# Designing a minibinder for a GlxA family regulator

The target is the transcriptional regulator GlxA family with amidase domain from Sphingomonas melonis.

Target sequence: MQTAFRTTLPDGPPPPAADAVTLVATARGALDREATGVVRACLDQLAGLLATHRTGRHPARIAMAPPPAIRGGLAPWQVRRVYALVEDELGTMITVEAMATAAQLSTAHFCRAFKSSTGHTPHAYLMHRRVLRAQALMLHTDDPLSAIACACGLADQSHLARLFRRLVGESPRAWRRRAQTGR

Starting binder: PPLSLRDMTLRQLAVAIDFYELLMIAIAQGDYSLEEVREIVRRLARQSGMSEDEVRAIARALGVPTDD

Predicted complex (target, then binder):
């Protein structure tokens, strides 16, 4: 049975907040083209995302148009295909090679182009997406952390805890407790 | 008058993008604080050749407190 890796369905968990990474990448590509209106829109949306984070609220998803092609980076269809793969397959073993295949590039070329377009390595992007999905699940469900780790493509709760502490700065249990009571 | 996103030059927009990238990394690491914002300001001033006051004006236009 094929997984639904082509789209994030409306009834699924909130879309991962690829918003900061995607917004920075979109803004940088738009700046290279001197499309300053697009740059300003991206920065305005990043400001909104920061405001929700400062209040301790769940990061808000910001809907964005796909970025136009940029010099030395990924084309918009390549970005969309990679993001769709990641969105649909977060609960699986996504590899950088699979992401490169989705963009129809060699792995070496993809890593350079992806960093140019997004500002992050493919591995760092994937880890960020997994943590953001975990935060969303912690806020919107009562699922135990072990189930959340599995849903985010992490080996177990200990793997989630190590990644979460590195990227967020505290354990997932402490973060969830604070987020549920600090409202 | 305070700097707004509408009035930013290309050079200022480049610094603004870099500012948010560094800030989002700091937030992901749990290090978001006024001290981290000050360090980002210093780093970007060195990298861009702008004064720290100019970078702080950009940060304030992005909605980031700088010296409060």
């Amino acid at each position: 049975m094929q997984t639904a890796f082509r789209t994030t369905l409306p009834d699924g968990p909130p879309p991962p907040a690829a918003d900061a990474v995607t917004l920075v990448a979109t803004a940088r590509g738009a700046l290279d083209r001197e499309a300053t209106g697009v740059v300003r829109a991206c920065l305005d949306q990043l400001a909104g995302l920061l405001a929700t984070h400062r209040t301790g609220r769940h990061p808000a998803r910001i809907a964005m148009a796909p970025p136009p092609a940029i010099r030395g980076g990924l084309a918009p269809w390549q970005v969309r295909r990679v993001y769709a793969l990641v969105e649909d397959e977060l609960g699986t073993m996504i590899t950088v090679e699979a992401m490169a295949t989705a963009a129809q590039l060699s792995t070496a070329h993809f890593c350079r182009a992806f960093k140019s377009s997004t500002g992050h390595t493919p591995h760092a992007y994937l880890m960020h997406r997994r943590v953001l999905r975990a935060q969303a699940l912690m806020l919107h469900t009562d699922d135990p952390l072990s189930a959340i780790a599995c849903a985010c493509g992490l080996a177990d709760q200990s793997h989630l805890a190590r990644l979460f502490r590195r990227l967020v700065g505290e354990s997932p249990r402490a973060w969830r407790r604070r987020a549920q009571t600090g409202r | 008058p305070p700097l707004s996103l509408r009035d930013m030059t290309l050079r200022q927009l480049a610094v603004a993008i870099d500012f948010y990238e560094l800030l989002m990394i700091a937030i992901a690491q749990g290090d978001y604080s006024l001290e981290e914002v000050r360090e980002i300001v210093r780093r970007l001033a060195r990298q861009s050749g702008m004064s720290e006051d100019e970078v702080r004006a950009i940060a304030r236009a992005l909605g980031v407190p700088t010296d409060d």

All structures and effects on binding here were computed, not measured.

Step 1. Changing leucine 5 to methionine, leucine 13 to methionine, alanine 16 to valine and tyrosine 32 to leucine made predicted binding far looser. The binder could no longer be placed reliably. Its Leu5, Leu13 and Ala16 had covered the target helix from Thr36 to Asp44, so reshaping them together may have spoiled that fit.

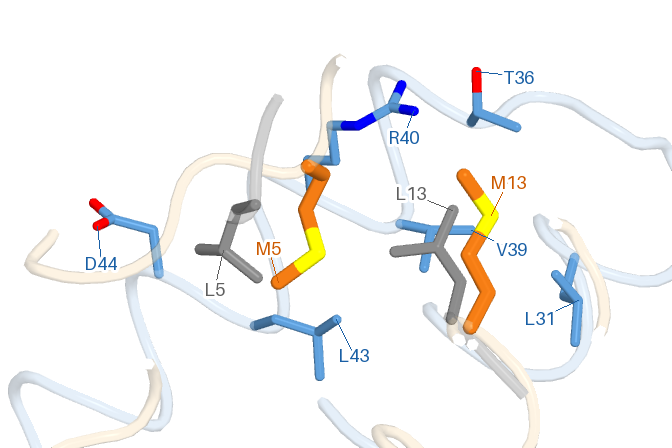
Leucines 5 and 13 to methionine, overlaid on the earlier complex near target Val39, Arg40 and Leu43, with old side chains gray, new ones orange and target residues blue. Each close-up shows one of several predicted models, with close polar atoms joined by dashes; the text follows the consensus of the predictions, so the two can differ.

Step 2. With isoleucine 17 to phenylalanine, aspartate 18 to glutamate, leucine 23 to aspartate and alanine 28 to tyrosine, the prediction was much weaker binding. No dependable complex emerged. Binder Ile17 had nestled among target Ala27, Arg28, Leu31 and Val39, where a ring may fit poorly, and the new Asp23 put a charge where leucine had met target Leu50.

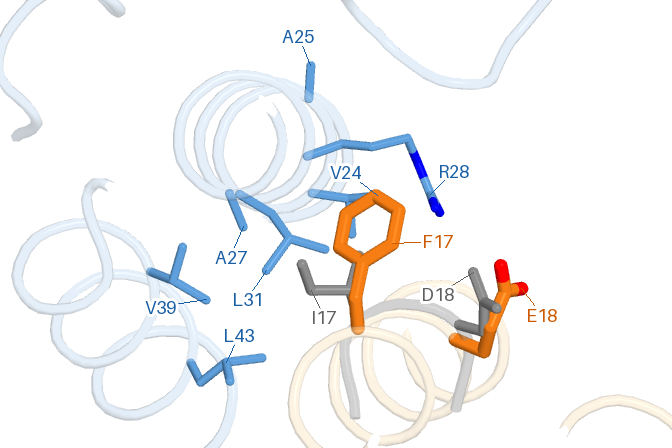
Isoleucine 17 to phenylalanine and aspartate 18 to glutamate, overlaid on the earlier complex near target Arg28, Leu31 and Val39.

Step 3. Given leucine 10 to methionine, alanine 14 to valine, isoleucine 17 to arginine and glutamine 29 to arginine, expected binding fell sharply. The binder's position was again uncertain. Its Arg17 is a plausible culprit, bringing positive charge to a largely nonpolar patch beside target Arg28.

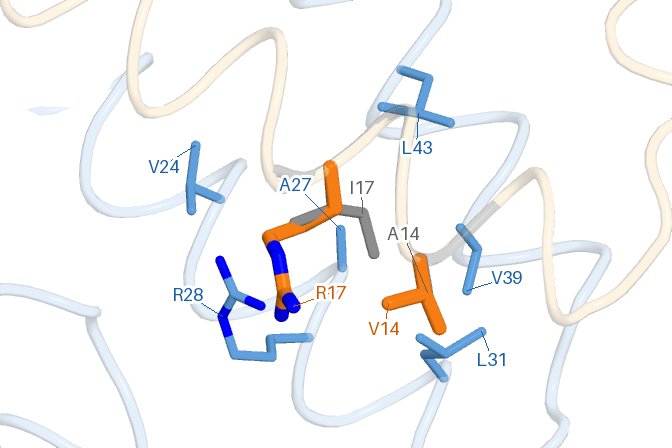
Isoleucine 17 to arginine and alanine 14 to valine, overlaid on the earlier complex near target Arg28 and Leu31.

Step 4. Tyrosine 20 to methionine produced a predicted gain in binding and became the running best. The tyrosine had touched target Leu43, Leu46, Ala47 and Leu50 and hydrogen-bonded to the Ala47 backbone. Methionine kept only Leu46 and Leu50, but the binder shifted: its Ile17 and Leu62 reached target Leu43, and its Gly63 backbone hydrogen-bonded to target Arg54. A slimmer, flexible side chain probably let the surrounding surface settle better.

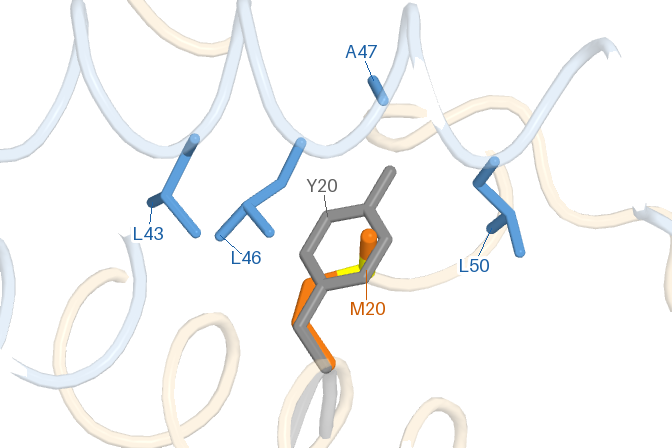
Tyrosine 20 to methionine near target Leu43, Leu46, Ala47 and Leu50, with the old binder overlaid on the new complex.

Step 5. The variant with alanine 14 to valine, glutamate 21 to aspartate, isoleucine 27 to phenylalanine and proline 65 to arginine probably bound far worse, by prediction. Binder Asp21 kept the salt bridge to target Arg28, while Val14 and Phe27 leaned on target Leu31 and Leu50. However, Arg65 lost the proline's contact with target Arg54, and binder Leu10 left target Glu34. These losses only partly explain so large a drop.

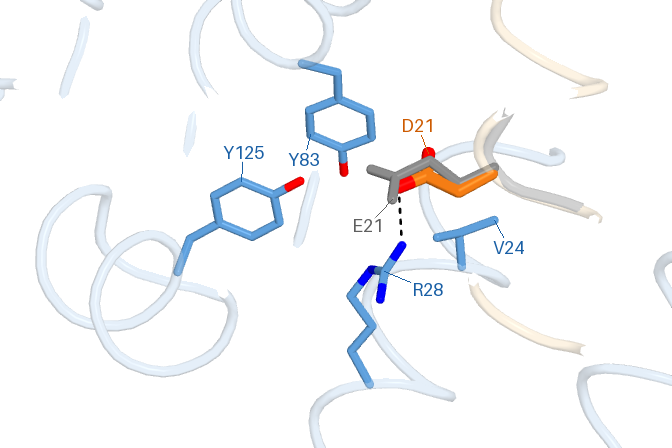
Glutamate 21 to aspartate near target Val24 and Arg28, with the old binder overlaid on the new complex.

Step 6. Leucine 10 to asparagine, alanine 14 to isoleucine, glutamine 29 to leucine and tyrosine 32 to glutamine were predicted to weaken binding. Binder Asn10 gave up the leucine's contacts with target Leu31 and Glu34, and Gln32 left target Arg54. New packing by binder Ile14 on target Leu31, and Leu29 on target Val79, apparently did not compensate.

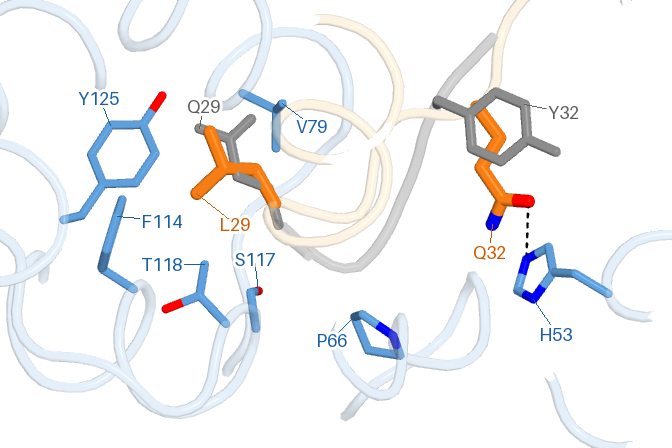
Tyrosine 32 to glutamine and glutamine 29 to leucine near target Pro66 and Val79, with the old binder overlaid on the new complex.

Step 7. Leucine 34 to proline left predicted binding on par with the running best, which was retained. Neither residue, in the binder's second helix, held a lasting contact with the target. Binder Tyr32 slipped off target Arg54 at no evident cost.

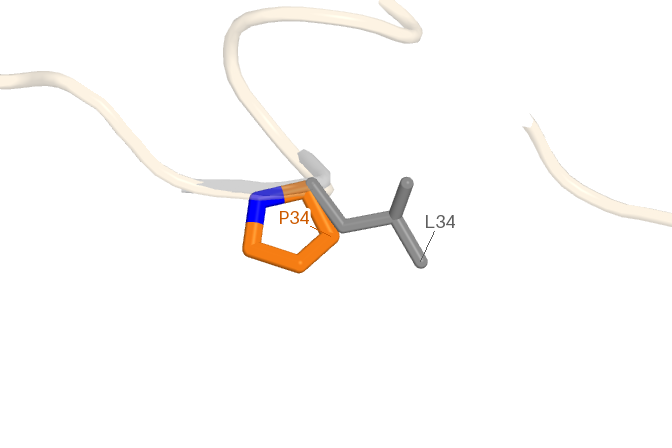
Leucine 34 to proline, with the old binder overlaid on the new complex and no target residue close enough to show.

Step 8. Introducing leucine 13 to glycine, aspartate 18 to glutamine, glutamate 21 to lysine and valine 64 to tyrosine gave far looser predicted binding. There was no trustworthy complex to inspect. The substitutions removed both acids paired with target Arg28, along with the side chain resting on target Thr36, Val39 and Arg40, and either loss could have mattered.

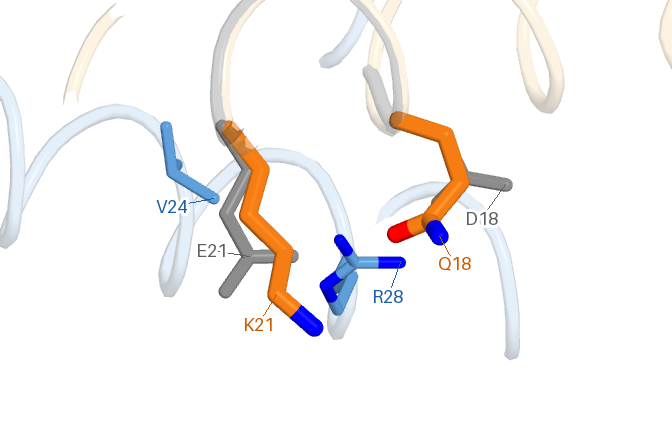
Glutamate 21 to lysine and aspartate 18 to glutamine, overlaid on the earlier complex near target Val24 and Arg28.

Step 9. With alanine 16 to leucine, expected binding was diminished. Leucine still touched target Leu43, and binder Leu62 gained target Ala47, but binder Met8 and Leu13 lost their hold on target Arg40, and Tyr32 left target Arg54. The larger side chain probably acted as a wedge.

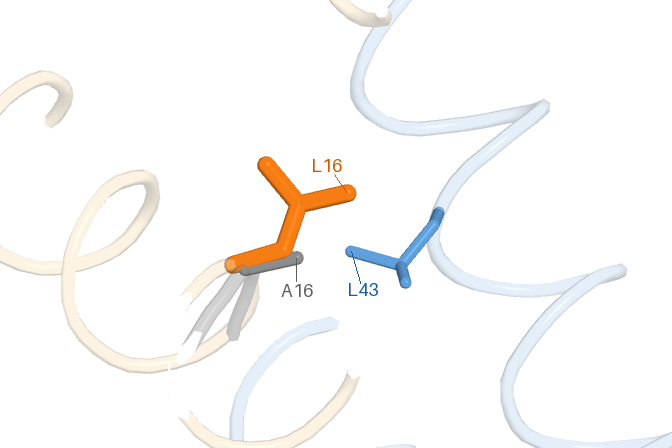
Alanine 16 to leucine beside target Leu43, with the old binder overlaid on the new complex.

Step 10. Methionine 24 to glutamate produced a loss in computed binding. Glutamate stayed against target Ala20 but no longer reached target Leu46. Although binder Met20 and Ile27 picked up target Ala47 and Leu50, a carboxylate on this greasy surface likely paid a price for shedding water.

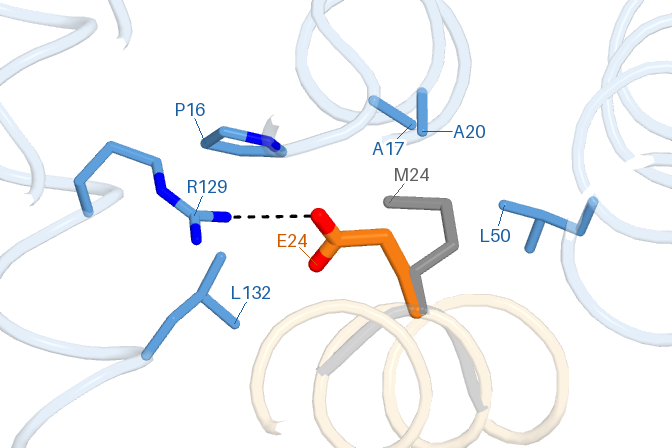
Methionine 24 to glutamate near target Ala20 and Leu50, with the old binder overlaid on the new complex.

Step 11. The variant carrying leucine 10 to methionine, isoleucine 17 to threonine, alanine 28 to proline and leucine 62 to tryptophan was predicted to bind much worse. Binder Thr17 lost target Ala27, Val39 and Leu43. Trp62 spread over target Arg40, Leu43 and Asp44, perhaps displacing binder Leu5, which lost the latter two. Pro28 dropped a contact with target Arg80 and may also have strained the binder's first helix.

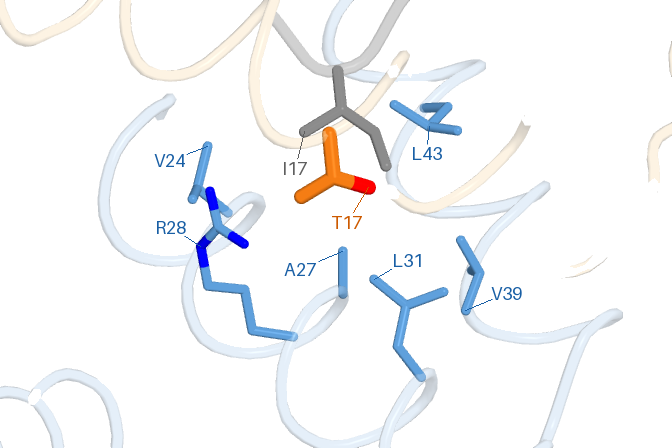
Isoleucine 17 to threonine among target Ala27, Arg28, Leu31, Val39 and Leu43.

Step 12. Leucine 23 to alanine, methionine 24 to phenylalanine, isoleucine 27 to valine and alanine 28 to glycine strengthened predicted binding, and all were carried into the new running best. Binder Phe24 kept target Ala20 and Leu46 and added Leu49, Leu50 and His53. Ala23 still met target Leu50, Val27 rested on target His53, and Gly28 let go of target Arg80. A broad nonpolar ring with smaller neighbours plausibly suits this patch, though no substitution can take the credit alone.

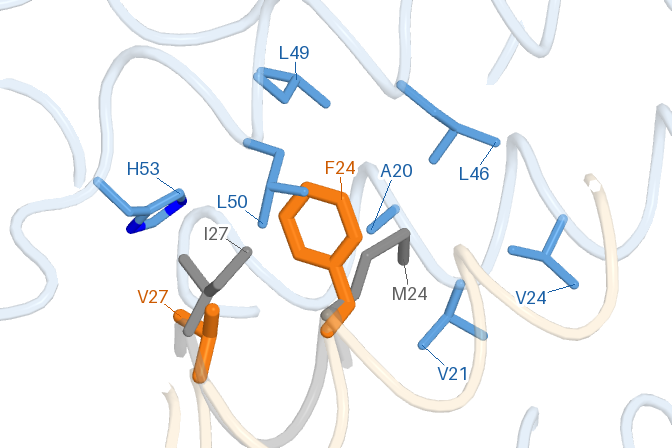
Methionine 24 to phenylalanine and isoleucine 27 to valine near target Ala20, Leu46, Leu49, Leu50 and His53.

Step 13. Leucine 10 to tyrosine, valine 27 to lysine, leucine 62 to threonine and aspartate 68 to threonine made modelled binding far looser. The binder docked differently. Its Tyr10 traded target Glu34 and Thr36 for Leu31, Lys27 traded target His53 for Leu50, and Thr62 lost target Leu43. Disturbing several separate footholds together may explain the move.

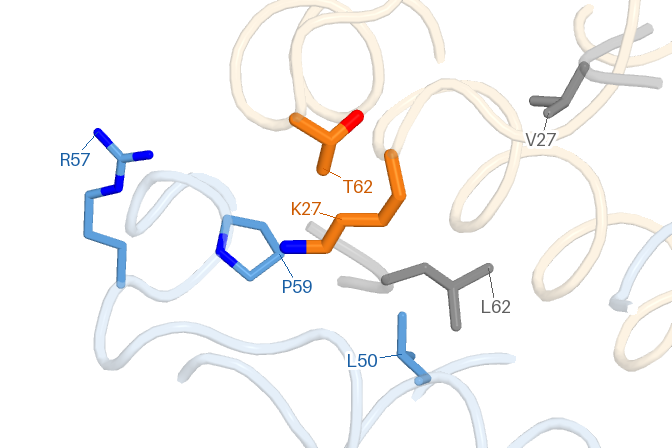
Valine 27 to lysine and leucine 62 to threonine with target Leu50 and Arg57, and the old binder overlaid on the new complex.

Step 14. After isoleucine 17 to methionine, aspartate 18 to glutamate, glutamate 21 to arginine and phenylalanine 24 to tyrosine, predicted binding was much weaker. Both salt bridges to target Arg28 vanished, and binder Arg21 sat near that like charge, probably repelling it. Met17 touched only target Arg28. Tyr24 hydrogen-bonded to the backbone of target Leu46 and Leu50 but lost Leu49 and His53.

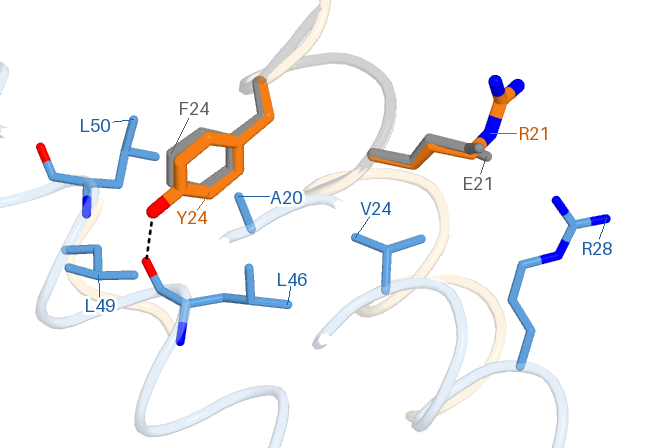
Phenylalanine 24 to tyrosine and glutamate 21 to arginine near target Arg28, Leu46 and Leu50, with the old binder overlaid on the new complex.

Step 15. Given methionine 8 to alanine, leucine 10 to lysine, valine 27 to tryptophan and tyrosine 32 to tryptophan, expected binding declined. Binder Lys10 formed a salt bridge with target Glu34, and the tryptophans lay against target Leu50, His53 and Arg54. But binder positions 8 and 13 lost target Arg40, Leu5 lost target Asp44, and Ile17 lost target Leu43. Loosening the grip on that helix seems to have outweighed the additions.

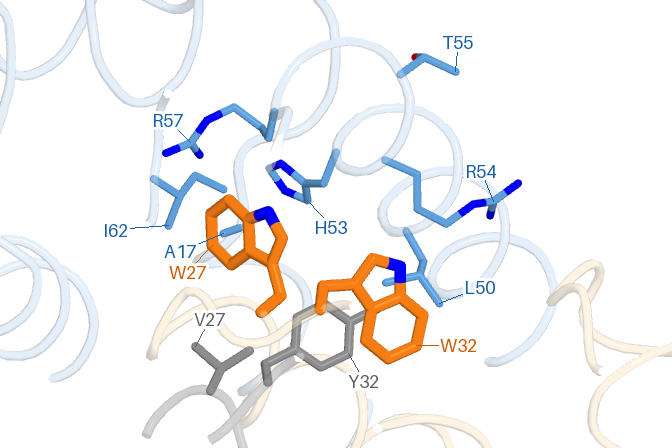
Tyrosine 32 and valine 27 to tryptophan near target Leu50, His53 and Arg54.

Step 16. Arginine 6 to glutamate, alanine 23 to isoleucine, glutamate 39 to arginine and aspartate 68 to asparagine produced no net change in predicted binding and were not kept. Binder Glu6 only grazed target Arg40, losing a backbone hydrogen bond, while Ile23 preserved the contact with target Leu50. Binder positions 39 and 68 stayed clear of the target. Binder Leu5 lost its packing against target Arg40, and Ile17 against target Leu43, without an apparent penalty.

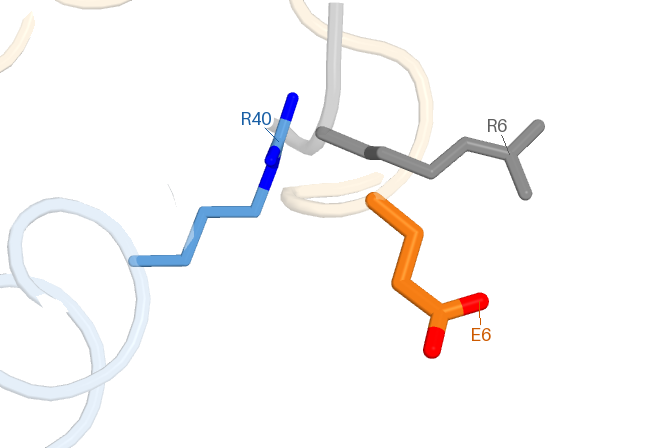
Arginine 6 to glutamate beside target Arg40.

The best design combined the substitutions from steps 4 and 12 and was predicted to bind far better than the starting one.

Final binder: PPLSLRDMTLRQLAVAIDFMELAFIAVGQGDYSLEEVREIVRRLARQSGMSEDEVRAIARALGVPTDD

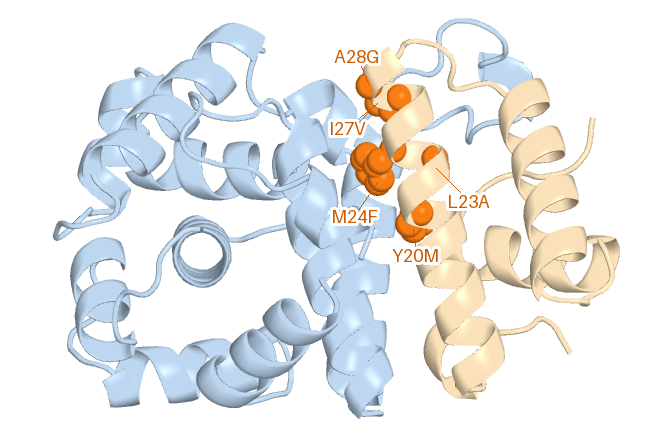
The final complex, with the target pale blue, the binder pale orange and side chains that differ from the start as orange spheres.

The predictions favor a binder that lays closely fitted nonpolar side chains along the target's helices. At one end, binder Leu10, Leu13 and Ile17 cover target Leu31, Thr36, Val39 and their neighbours. Every variant replacing one of them fared worse, though always with other substitutions present. Target Leu43 is surrounded by binder Leu5, Ala16, Ile17 and Leu62, with a small residue preferred at 16. Further along, target Leu46, Leu49, Leu50 and His53 are best served by methionine at binder position 20 and phenylalanine at 24, with valine at 27 and either alanine or isoleucine at 23.

Target arginines supply the main polar partners. In the final model, Arg28 pairs with binder Asp18 and Glu21, Arg40 hydrogen-bonds to the backbone of the binder's opening loop, and Arg57 meets binder Gly30 and Asp31.

The predictions argue against bulk at binder position 16 and an acid at 24. Less directly, they discourage positive charge facing target Arg28, and new peripheral contacts that come at the expense of the grip around target Arg40 and Leu43.